# Side-chain swaps in a minibinder against a YiiD domain

The target is a YiiD C-terminal domain-containing protein from Microcoleaceae: MDIIEVPFNSFIGIERASHSSEVLLKLSNSPNYKNHLDTVHASAQFALAEACSGEYLLSRFKGNLSDYVPVVRRVEVKYKKPATGEIYAKAQVSDDEFQRFINALQTKSRAMLSISVDIVDSNNIVTMNASIEWFVQKLKQ

The starting design is an 83-residue minibinder: GEEEFDELANEAAKFAKKFQNSGNYDLPMAALMPMRTIMYYDLDDGEEAKEAIAIAKSFNVDSEPDLKDYIERLEKHINEAFS

This is the structural model for those sequences.
Amino acid sequence: MDIIEVPFNSFIGIERASHSSEVLLKLSNSPNYKNHLDTVHASAQFALAEACSGEYLLSRFKGNLSDYVPVVRRVEVKYKKPATGEIYAKAQVSDDEFQRFINALQTKSRAMLSISVDIVDSNNIVTMNASIEWFVQKLKQ
Amino acid sequence: GEEEFDELANEAAKFAKKFQNSGNYDLPMAALMPMRTIMYYDLDDGEEAKEAIAIAKSFNVDSEPDLKDYIERLEKHINEAFS
Repeated sequence: MDIIEVPFNSFIGIERASHSSEVLLKLSNSPNYKNHLDTVHASAQFALAEACSGEYLLSRFKGNLSDYVPVVRRVEVKYKKPATGEIYAKAQVSDDEFQRFINALQTKSRAMLSISVDIVDSNNIVTMNASIEWFVQKLKQ
Repeated sequence: GEEEFDELANEAAKFAKKFQNSGNYDLPMAALMPMRTIMYYDLDDGEEAKEAIAIAKSFNVDSEPDLKDYIERLEKHINEAFS
């Protein structure tokens, strides 16, 4: 699966970022994402964050989730500052949390992982944070 | 027991993969809801687990008797676990 080829993500124009830091995805500046205050719509920021959590998960499995079934449980969102211009998404999971997730997946074939995503503007100011809870099950043969 | 449920969970994942690209709306949805049922079971959330399996039953899966039988077996287990 390619996250930016998902029809909704392609439709709204989610793009891979050049990996100049921990940035995975971006939305370029466009009037199509503006709210009535001429800032980036909250829903556009959320869509970017959700896609980024999927991109993070896929990247940690070296681009191959064919042996797994991932399902989102729920999302918590905190809107922090107005977003203007181009926005970027950065996913964060501590090494300890990811290792616990992998261990559970290996021993029980099912595990939960919470992925924290920051949406930032071109000045690296966080405009929104999302915590996306994923449930992942490994296929057994 | 615990081993029986682990096999039910593995079956959920297999059905979800089998029907994920089906052109029939009912089959992918009926196969996806058991994954949510397994998740809620692991979270000890019986109310949500029962709701997820009830939604799975609401889809038309008559063309796939193995999936239909599986959904019934999972429902029985969930009802017993959270009685």

The binder's first two helices lie across the target's strands and neighboring loops. There the target offers hydrophobic side chains (Val69, Val71, Phe135, Leu139), positive charges (Arg73, Arg110, Lys140) and exposed backbone for hydrogen bonding.

Every structure and binding effect described here is a computational prediction, not a measurement. All swaps are in the binder, and each mutant is built from and compared with the parent, the best design so far.

## Asp42 to Phe

Asp42, on helix 2, forms a salt bridge with the target's Arg110. With Phe in its place, the predicted interaction gains strength over the parent.

The ring rests against the target's Arg110, Ala111, Met112 and Phe135, and the binder's Leu43 now reaches that methionine too. Covering this largely nonpolar patch probably repays the lost charge pair. This mutant becomes the parent.

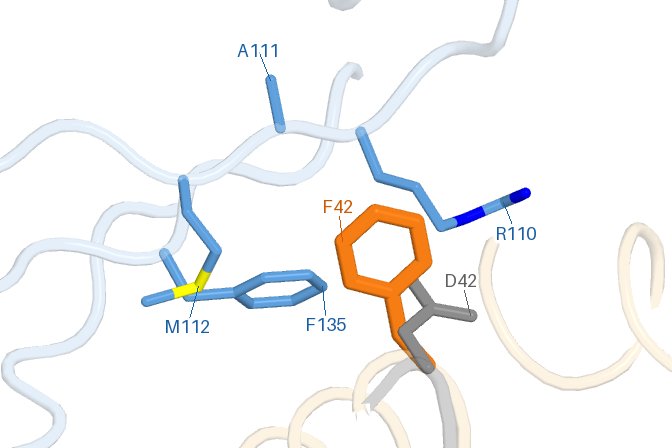
Asp42 to Phe, with the old side chain in gray, the new one in orange, and the target's Arg110, Ala111, Met112 and Phe135 in blue. Dashes in these pictures mark polar contacts in a single prediction; the text goes by what most predictions agree on, which may be fewer bonds.

## Asp6 to Pro and Ala16 to Phe

On helix 1, Asp6 pairs with the target's Arg110, while Ala16 grazes its Val69. The model suggests that these swaps leave affinity far lower than before.

Phe16 settles against the valine, but the salt bridge disappears. Proline may also distort the helix, though neither swap can be blamed alone.

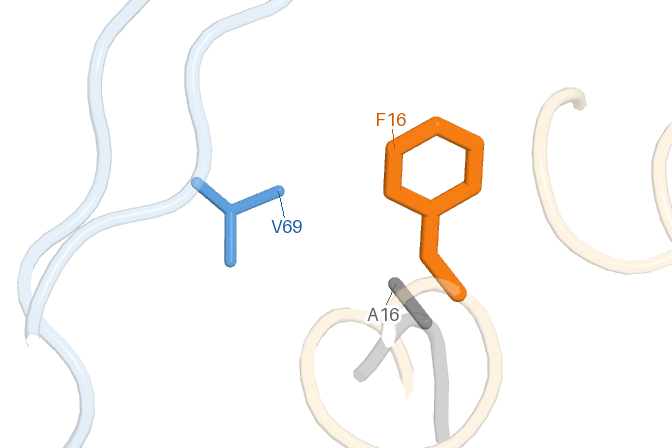
Ala16 to Phe beside the target's Val69.

## Ile38 to Ala

Ile38, on helix 2, leans on the target's Phe135. Alanine yields a binder predicted to grip much less firmly than the parent.

Its methyl group hardly reaches the ring, probably leaving a gap in the hydrophobic interface.

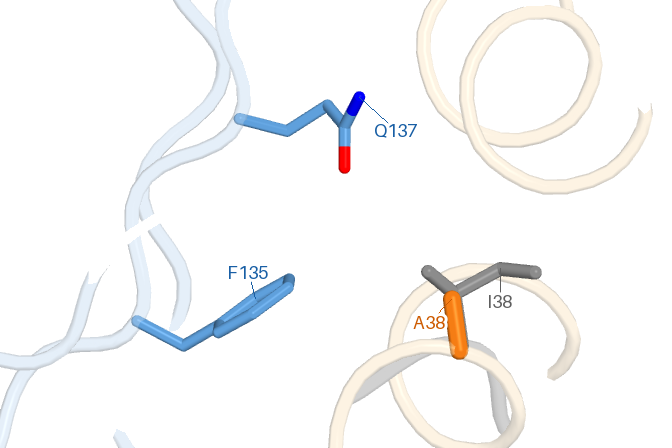
Ile38 to Ala near the target's Phe135 and Gln137.

## Leu43 to Trp

Leu43, on helix 2, touches the target's Arg73 and Met112. The change to Trp seems to hurt predicted binding badly.

Tryptophan keeps both partners, but the binder's Phe42 loses the methionine, suggesting that the larger ring crowds its neighbor.

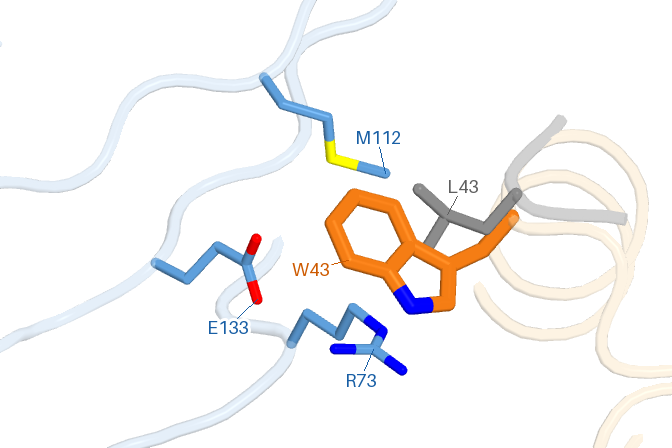
Leu43 to Trp with the target's Arg73, Met112 and Glu133.

## Ala9 to His

Ala9, on helix 1, only brushes the target's Arg110 and Gln137. The histidine mutant's modelled interaction loses much of the parent's strength.

His9 reaches the target's Val69, Gln137 and Leu139, but the binder shifts and its Lys17 loses a hydrogen bond to the target's Tyr68 backbone. There may be too little room for a ring.

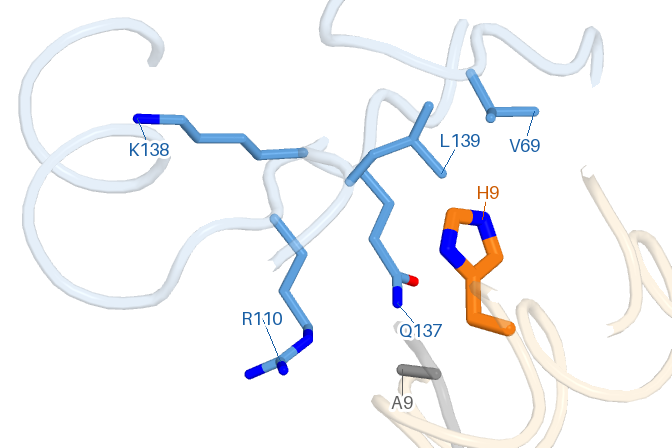
Ala9 to His among the target's Val69, Arg110, Gln137 and Leu139.

## Met39 to Ile

Met39, on helix 2, lies against the target's Arg73 and Phe135. The model puts affinity with isoleucine far below the parent's.

Ile39 keeps these contacts and adds the target's Val71, but the binder's Lys17 and Met35 lose some of theirs. A stiff, branched side chain may seat the helix less well than flexible methionine.

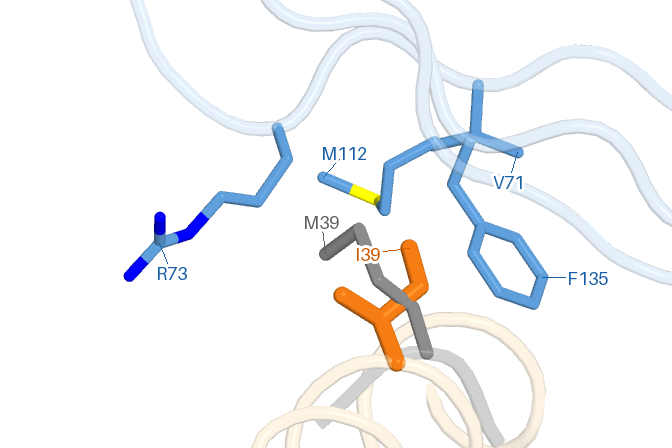
Met39 to Ile with the target's Val71, Arg73, Met112 and Phe135.

## Asn10 to Asp and Phe42 to Asp

Asn10, on helix 1, hydrogen-bonds to the backbone of the target's Lys140, and Phe42 covers the patch around its Met112. The two aspartates yield a binder expected to grip less firmly.

Asp10 and Asp42 form salt bridges with the target's Lys140 and Arg110, respectively. These apparently cannot make up for the lost backbone bond and aromatic packing.

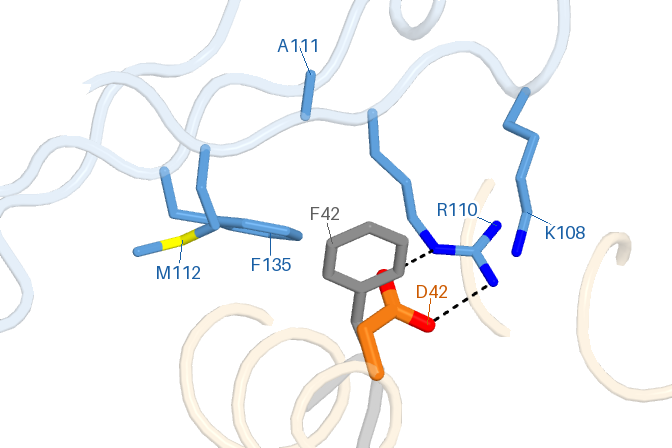
Phe42 to Asp near the target's Lys108, Arg110, Met112 and Phe135.

## Phe42 to Leu and Leu43 to Phe

These neighbors share the target's Met112, with Phe42 also touching its Arg110, Ala111 and Phe135, and Leu43 its Arg73. Exchanging them appears to do heavy damage to predicted binding.

Phe43 keeps the old leucine's partners, but Leu42 misses the alanine and methionine. Placement of the ring seems to matter, since overall composition is unchanged.

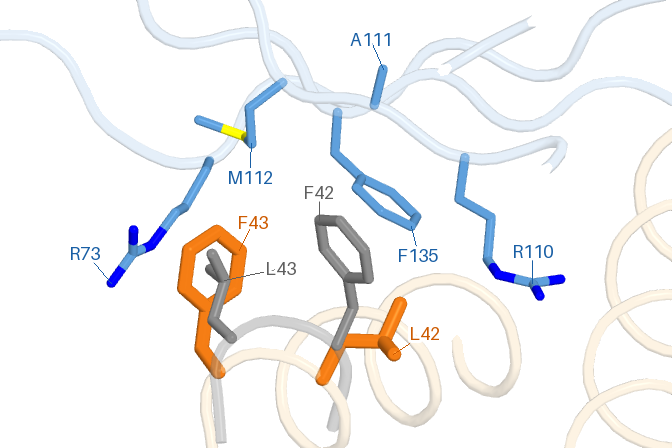
Phe42 to Leu and Leu43 to Phe beside the target's Arg73, Arg110, Met112 and Phe135.

## Phe5 to Asn and Ala9 to Thr

On helix 1, Phe5 rests on the target's Arg110, and Ala9 skims its Arg110 and Gln137. This mutant's computed interaction is far weaker than the parent's.

No reliable bound arrangement emerges. Lost packing at position 5 and crowding at position 9 are both plausible causes.

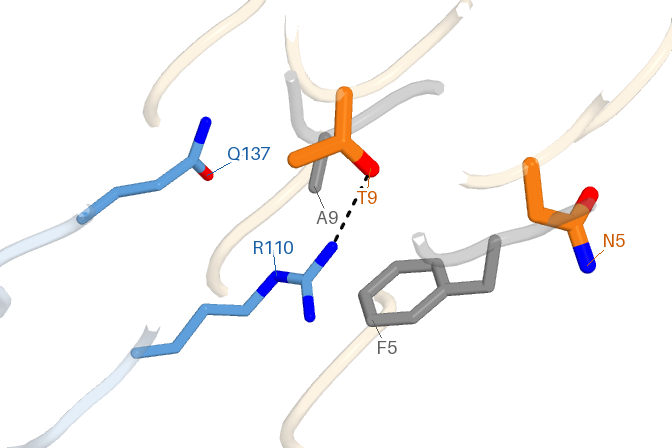
Phe5 to Asn and Ala9 to Thr near the target's Arg110 and Gln137.

## Lys14 to Arg and Met39 to Ile

Lys14, on helix 1, touches the target's Leu139, and Met39 its Arg73 and Phe135. The model suggests that this pair leaves affinity much lower.

Arg14 hydrogen-bonds to the target's Lys140 backbone, but the binder's Lys17 and Met35 lose the same contacts as with Ile39 alone. That points to isoleucine as the likely problem.

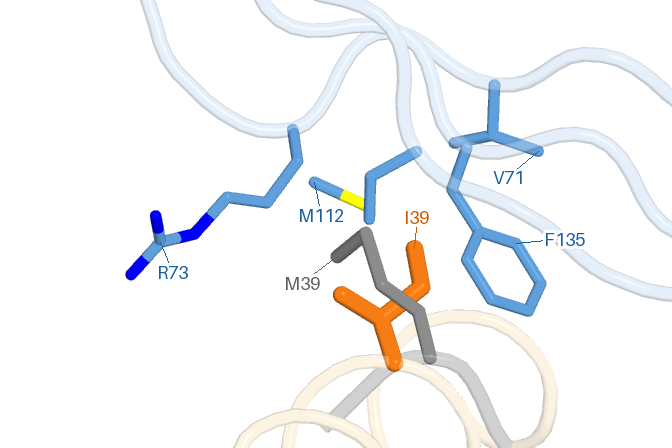
Met39 to Ile beside the target's Val71, Arg73, Met112 and Phe135.

## Arg36 to Tyr and Leu43 to Gly

Arg36, on helix 2, hydrogen-bonds to the target's Val72 backbone, while Leu43 meets its Arg73 and Met112. These swaps give a far looser predicted grip.

The model cannot place this binder with confidence. Glycine removes packing and tends to destabilize helices, and tyrosine may be unable to replace arginine's bond.

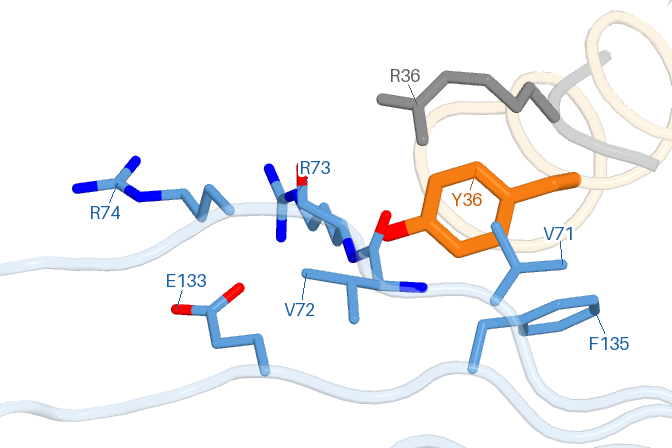
Arg36 to Tyr, laid onto the parent's pose, near the target's Val71, Val72 and Arg73.

## Asp6 to His and Arg36 to Val

Asp6 and Arg36 make polar links to the target's Arg110 and Val72, respectively. Changing both seems to hurt severely in the model.

The binding position becomes uncertain. Histidine lacks the negative charge and valine's side chain cannot hydrogen-bond, so each helix may lose an anchor.

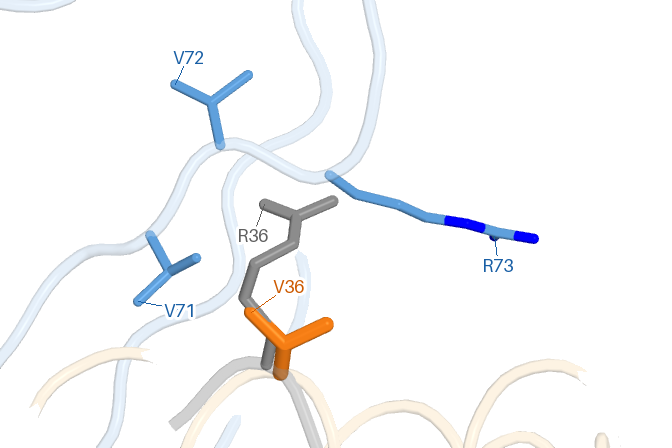
Arg36 to Val, overlaid on the parent's pose, with the target's Val71, Val72 and Arg73.

## Arg36 to Gly and Leu43 to Ala

Arg36 holds the target's Val72 backbone, and Leu43 sits against its Arg73 and Met112. The mutant's predicted interaction loses a great deal of strength.

Again, no dependable complex emerges. Shortening both side chains probably strips helix 2 of support, though their separate costs are unknown.

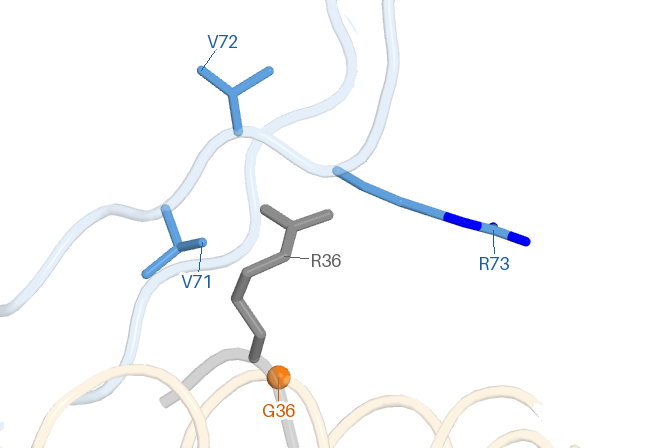
Arg36 to Gly, placed in the parent's pose, beside the target's Val71, Val72 and Arg73.

## Leu32 to Asp and Phe42 to Trp

Leu32, on helix 2, has no lasting target contact, while Phe42 touches the target's Arg110, Ala111, Met112 and Phe135. The model leaves affinity far lower after these swaps.

Trp42 hydrogen-bonds to the target's Gln137 but loses its Ala111 and Met112, and the binder's Met35 and Ile38 also lose packing. The ring may be too large, or Asp32 may unsettle the fold.

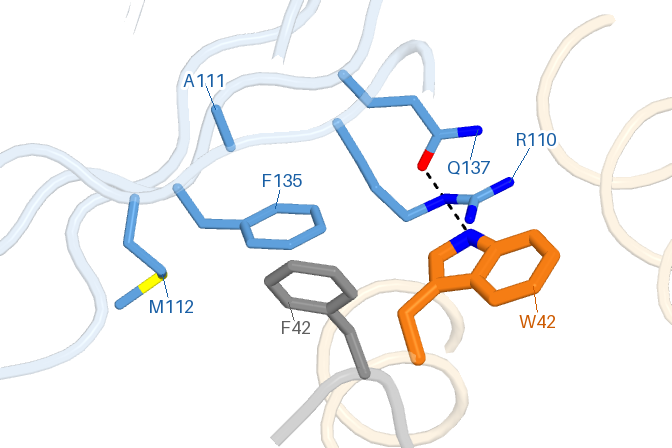
Phe42 to Trp with the target's Arg110, Ala111, Met112, Phe135 and Gln137.

## Ile38 to Leu

Ile38 sits against the target's Phe135. Its isomer leucine yields a binder predicted to hold on much less firmly.

Leu38 finds no consistent partner, and the binder's Phe42 loses the target's Met112. Together with the alanine result, this suggests that isoleucine's particular shape matters here.

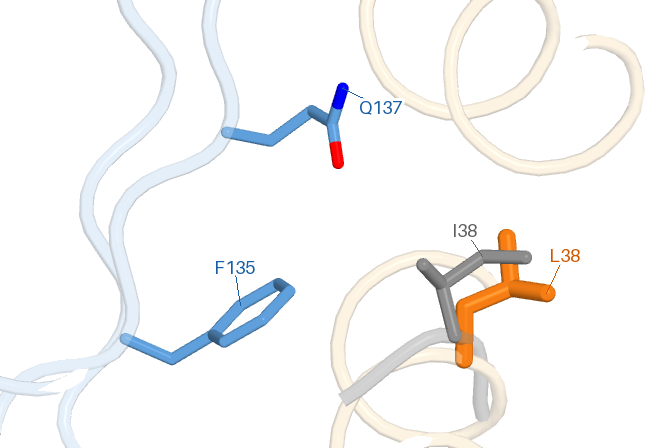
Ile38 to Leu near the target's Phe135 and Gln137.

## Ala13 to Trp

Ala13, on helix 1, nestles against the target's Val69 and Leu139. Tryptophan seems to harm predicted binding greatly.

Trp13 touches the same pair, but the binder moves, and its Phe5, Lys14 and Lys17 lose contacts. As with histidine at position 9, bulk probably pushes the helix out of place.

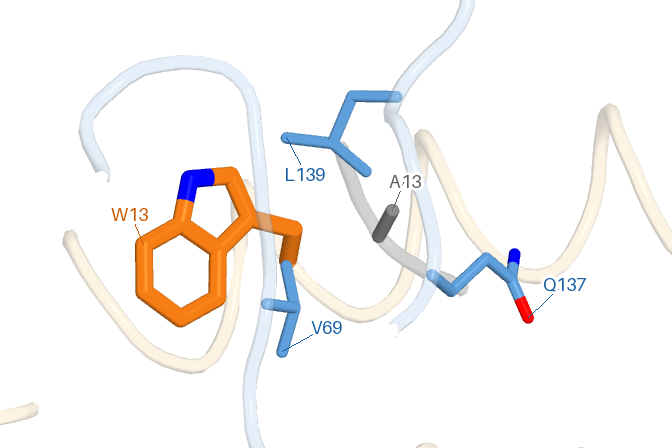
Ala13 to Trp among the target's Val69, Gln137 and Leu139.

## Met33 to Phe and Tyr41 to Arg

Neither of these helix 2 residues touches the target consistently. The double mutant's predicted interaction gains strength over the parent.

The new side chains make no lasting target contact either, and the only addition is the binder's Ala16 against the target's Val69. The contacts do not readily explain the gain, and neither swap can take sole credit. Both join Phe42 in the new parent.

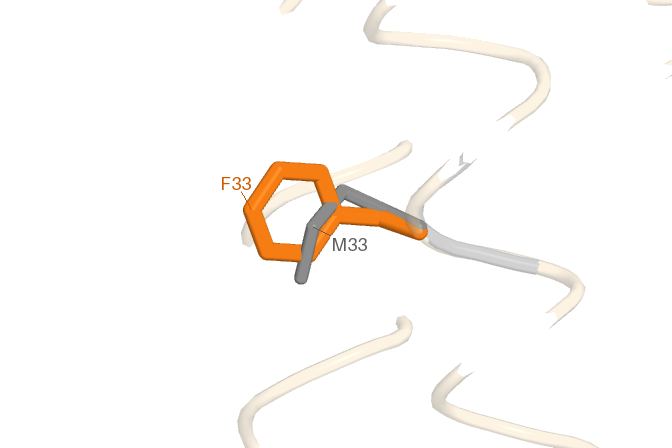
Met33 to Phe, with no target residue close enough to draw.

## Lys17 to Leu and Asp69 to Glu

Lys17, on helix 1, hydrogen-bonds to the target's backbone at Leu65 and Tyr68 and touches its Ser66 and Val69. The binder's Asp69, on helix 4, has no regular target partner. The model suggests that these swaps leave affinity about where it was.

Leu17 keeps only the valine contact, and Glu69 adds none. The lysine's bonds may be dispensable, or their loss may be offset. The parent stays.

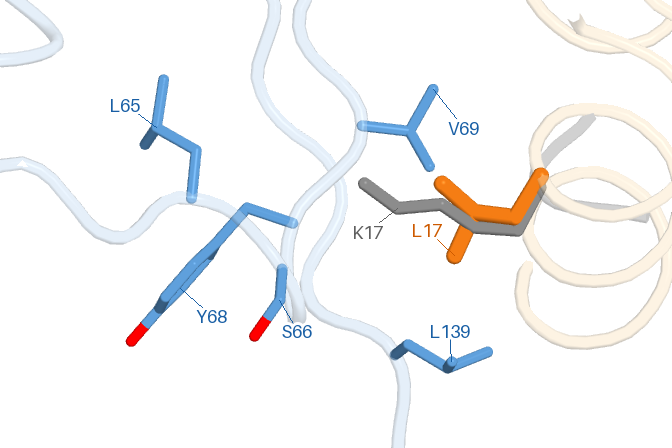
Lys17 to Leu with the target's Leu65, Ser66, Tyr68 and Val69.

## Lys68 to Ala

The binder's Lys68, on helix 4, makes no sustained target contact. Alanine yields a binder expected to grip about as firmly as the parent.

Ala68 also stays off the interface, which probably explains the result, although the binder's Met35 loses touch with the target's Phe135. The swap is not kept.

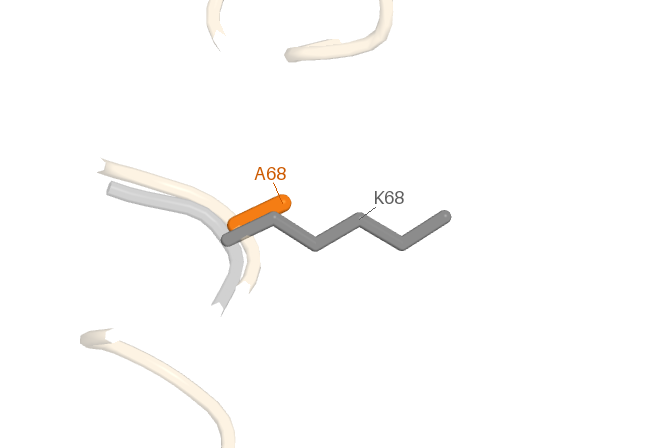
Lys68 to Ala, with no target residue near enough to show.

## The final design

The best design carries Asp42 to Phe, Met33 to Phe and Tyr41 to Arg. It is predicted to bind far better than the start, with a confidently modelled interface.

Its sequence is: GEEEFDELANEAAKFAKKFQNSGNYDLPMAALFPMRTIMYRFLDDGEEAKEAIAIAKSFNVDSEPDLKDYIERLEKHINEAFS

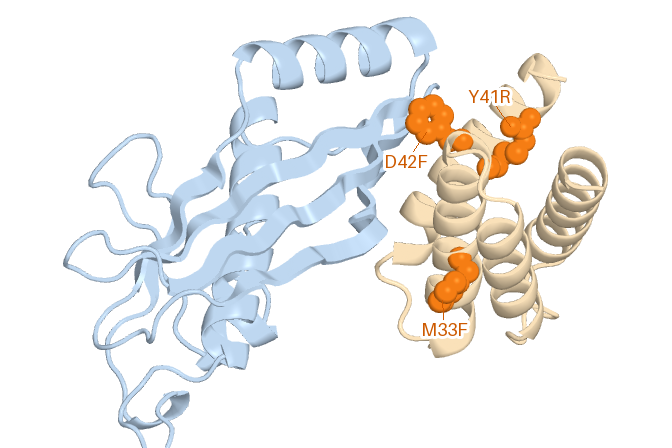
The final complex, with the target in pale blue, the binder in pale orange and the changed side chains as orange spheres.

## What this target wants

The predictions favor a closely fitted hydrophobic face on binder helix 2, where Met35, Ile38, Met39 and Phe42 surround the target's Phe135 and Leu43 meets its Arg73 and Met112. Phenylalanine beats a salt-bridging aspartate at 42. Among the residues tried, the model prefers isoleucine at 38, flexible methionine at 39 and medium-sized leucine at 43. Off the interface, it favors Phe33 and Arg41 as a pair, for unclear reasons.

On binder helix 1, the predictions favor small side chains at 9 and 13, with Phe5 and Asp6 against the target's Arg110. The hydrogen bonds from the binder's Asn10 and Arg36 to the target's backbone also look worth keeping, although positions 5, 6, 10 and 36 change only in double mutants. Lys17 appears more forgiving.

Above all, the predictions argue against adding bulk where the helices already sit close, trimming the hydrophobic face, or treating similar nonpolar side chains as interchangeable.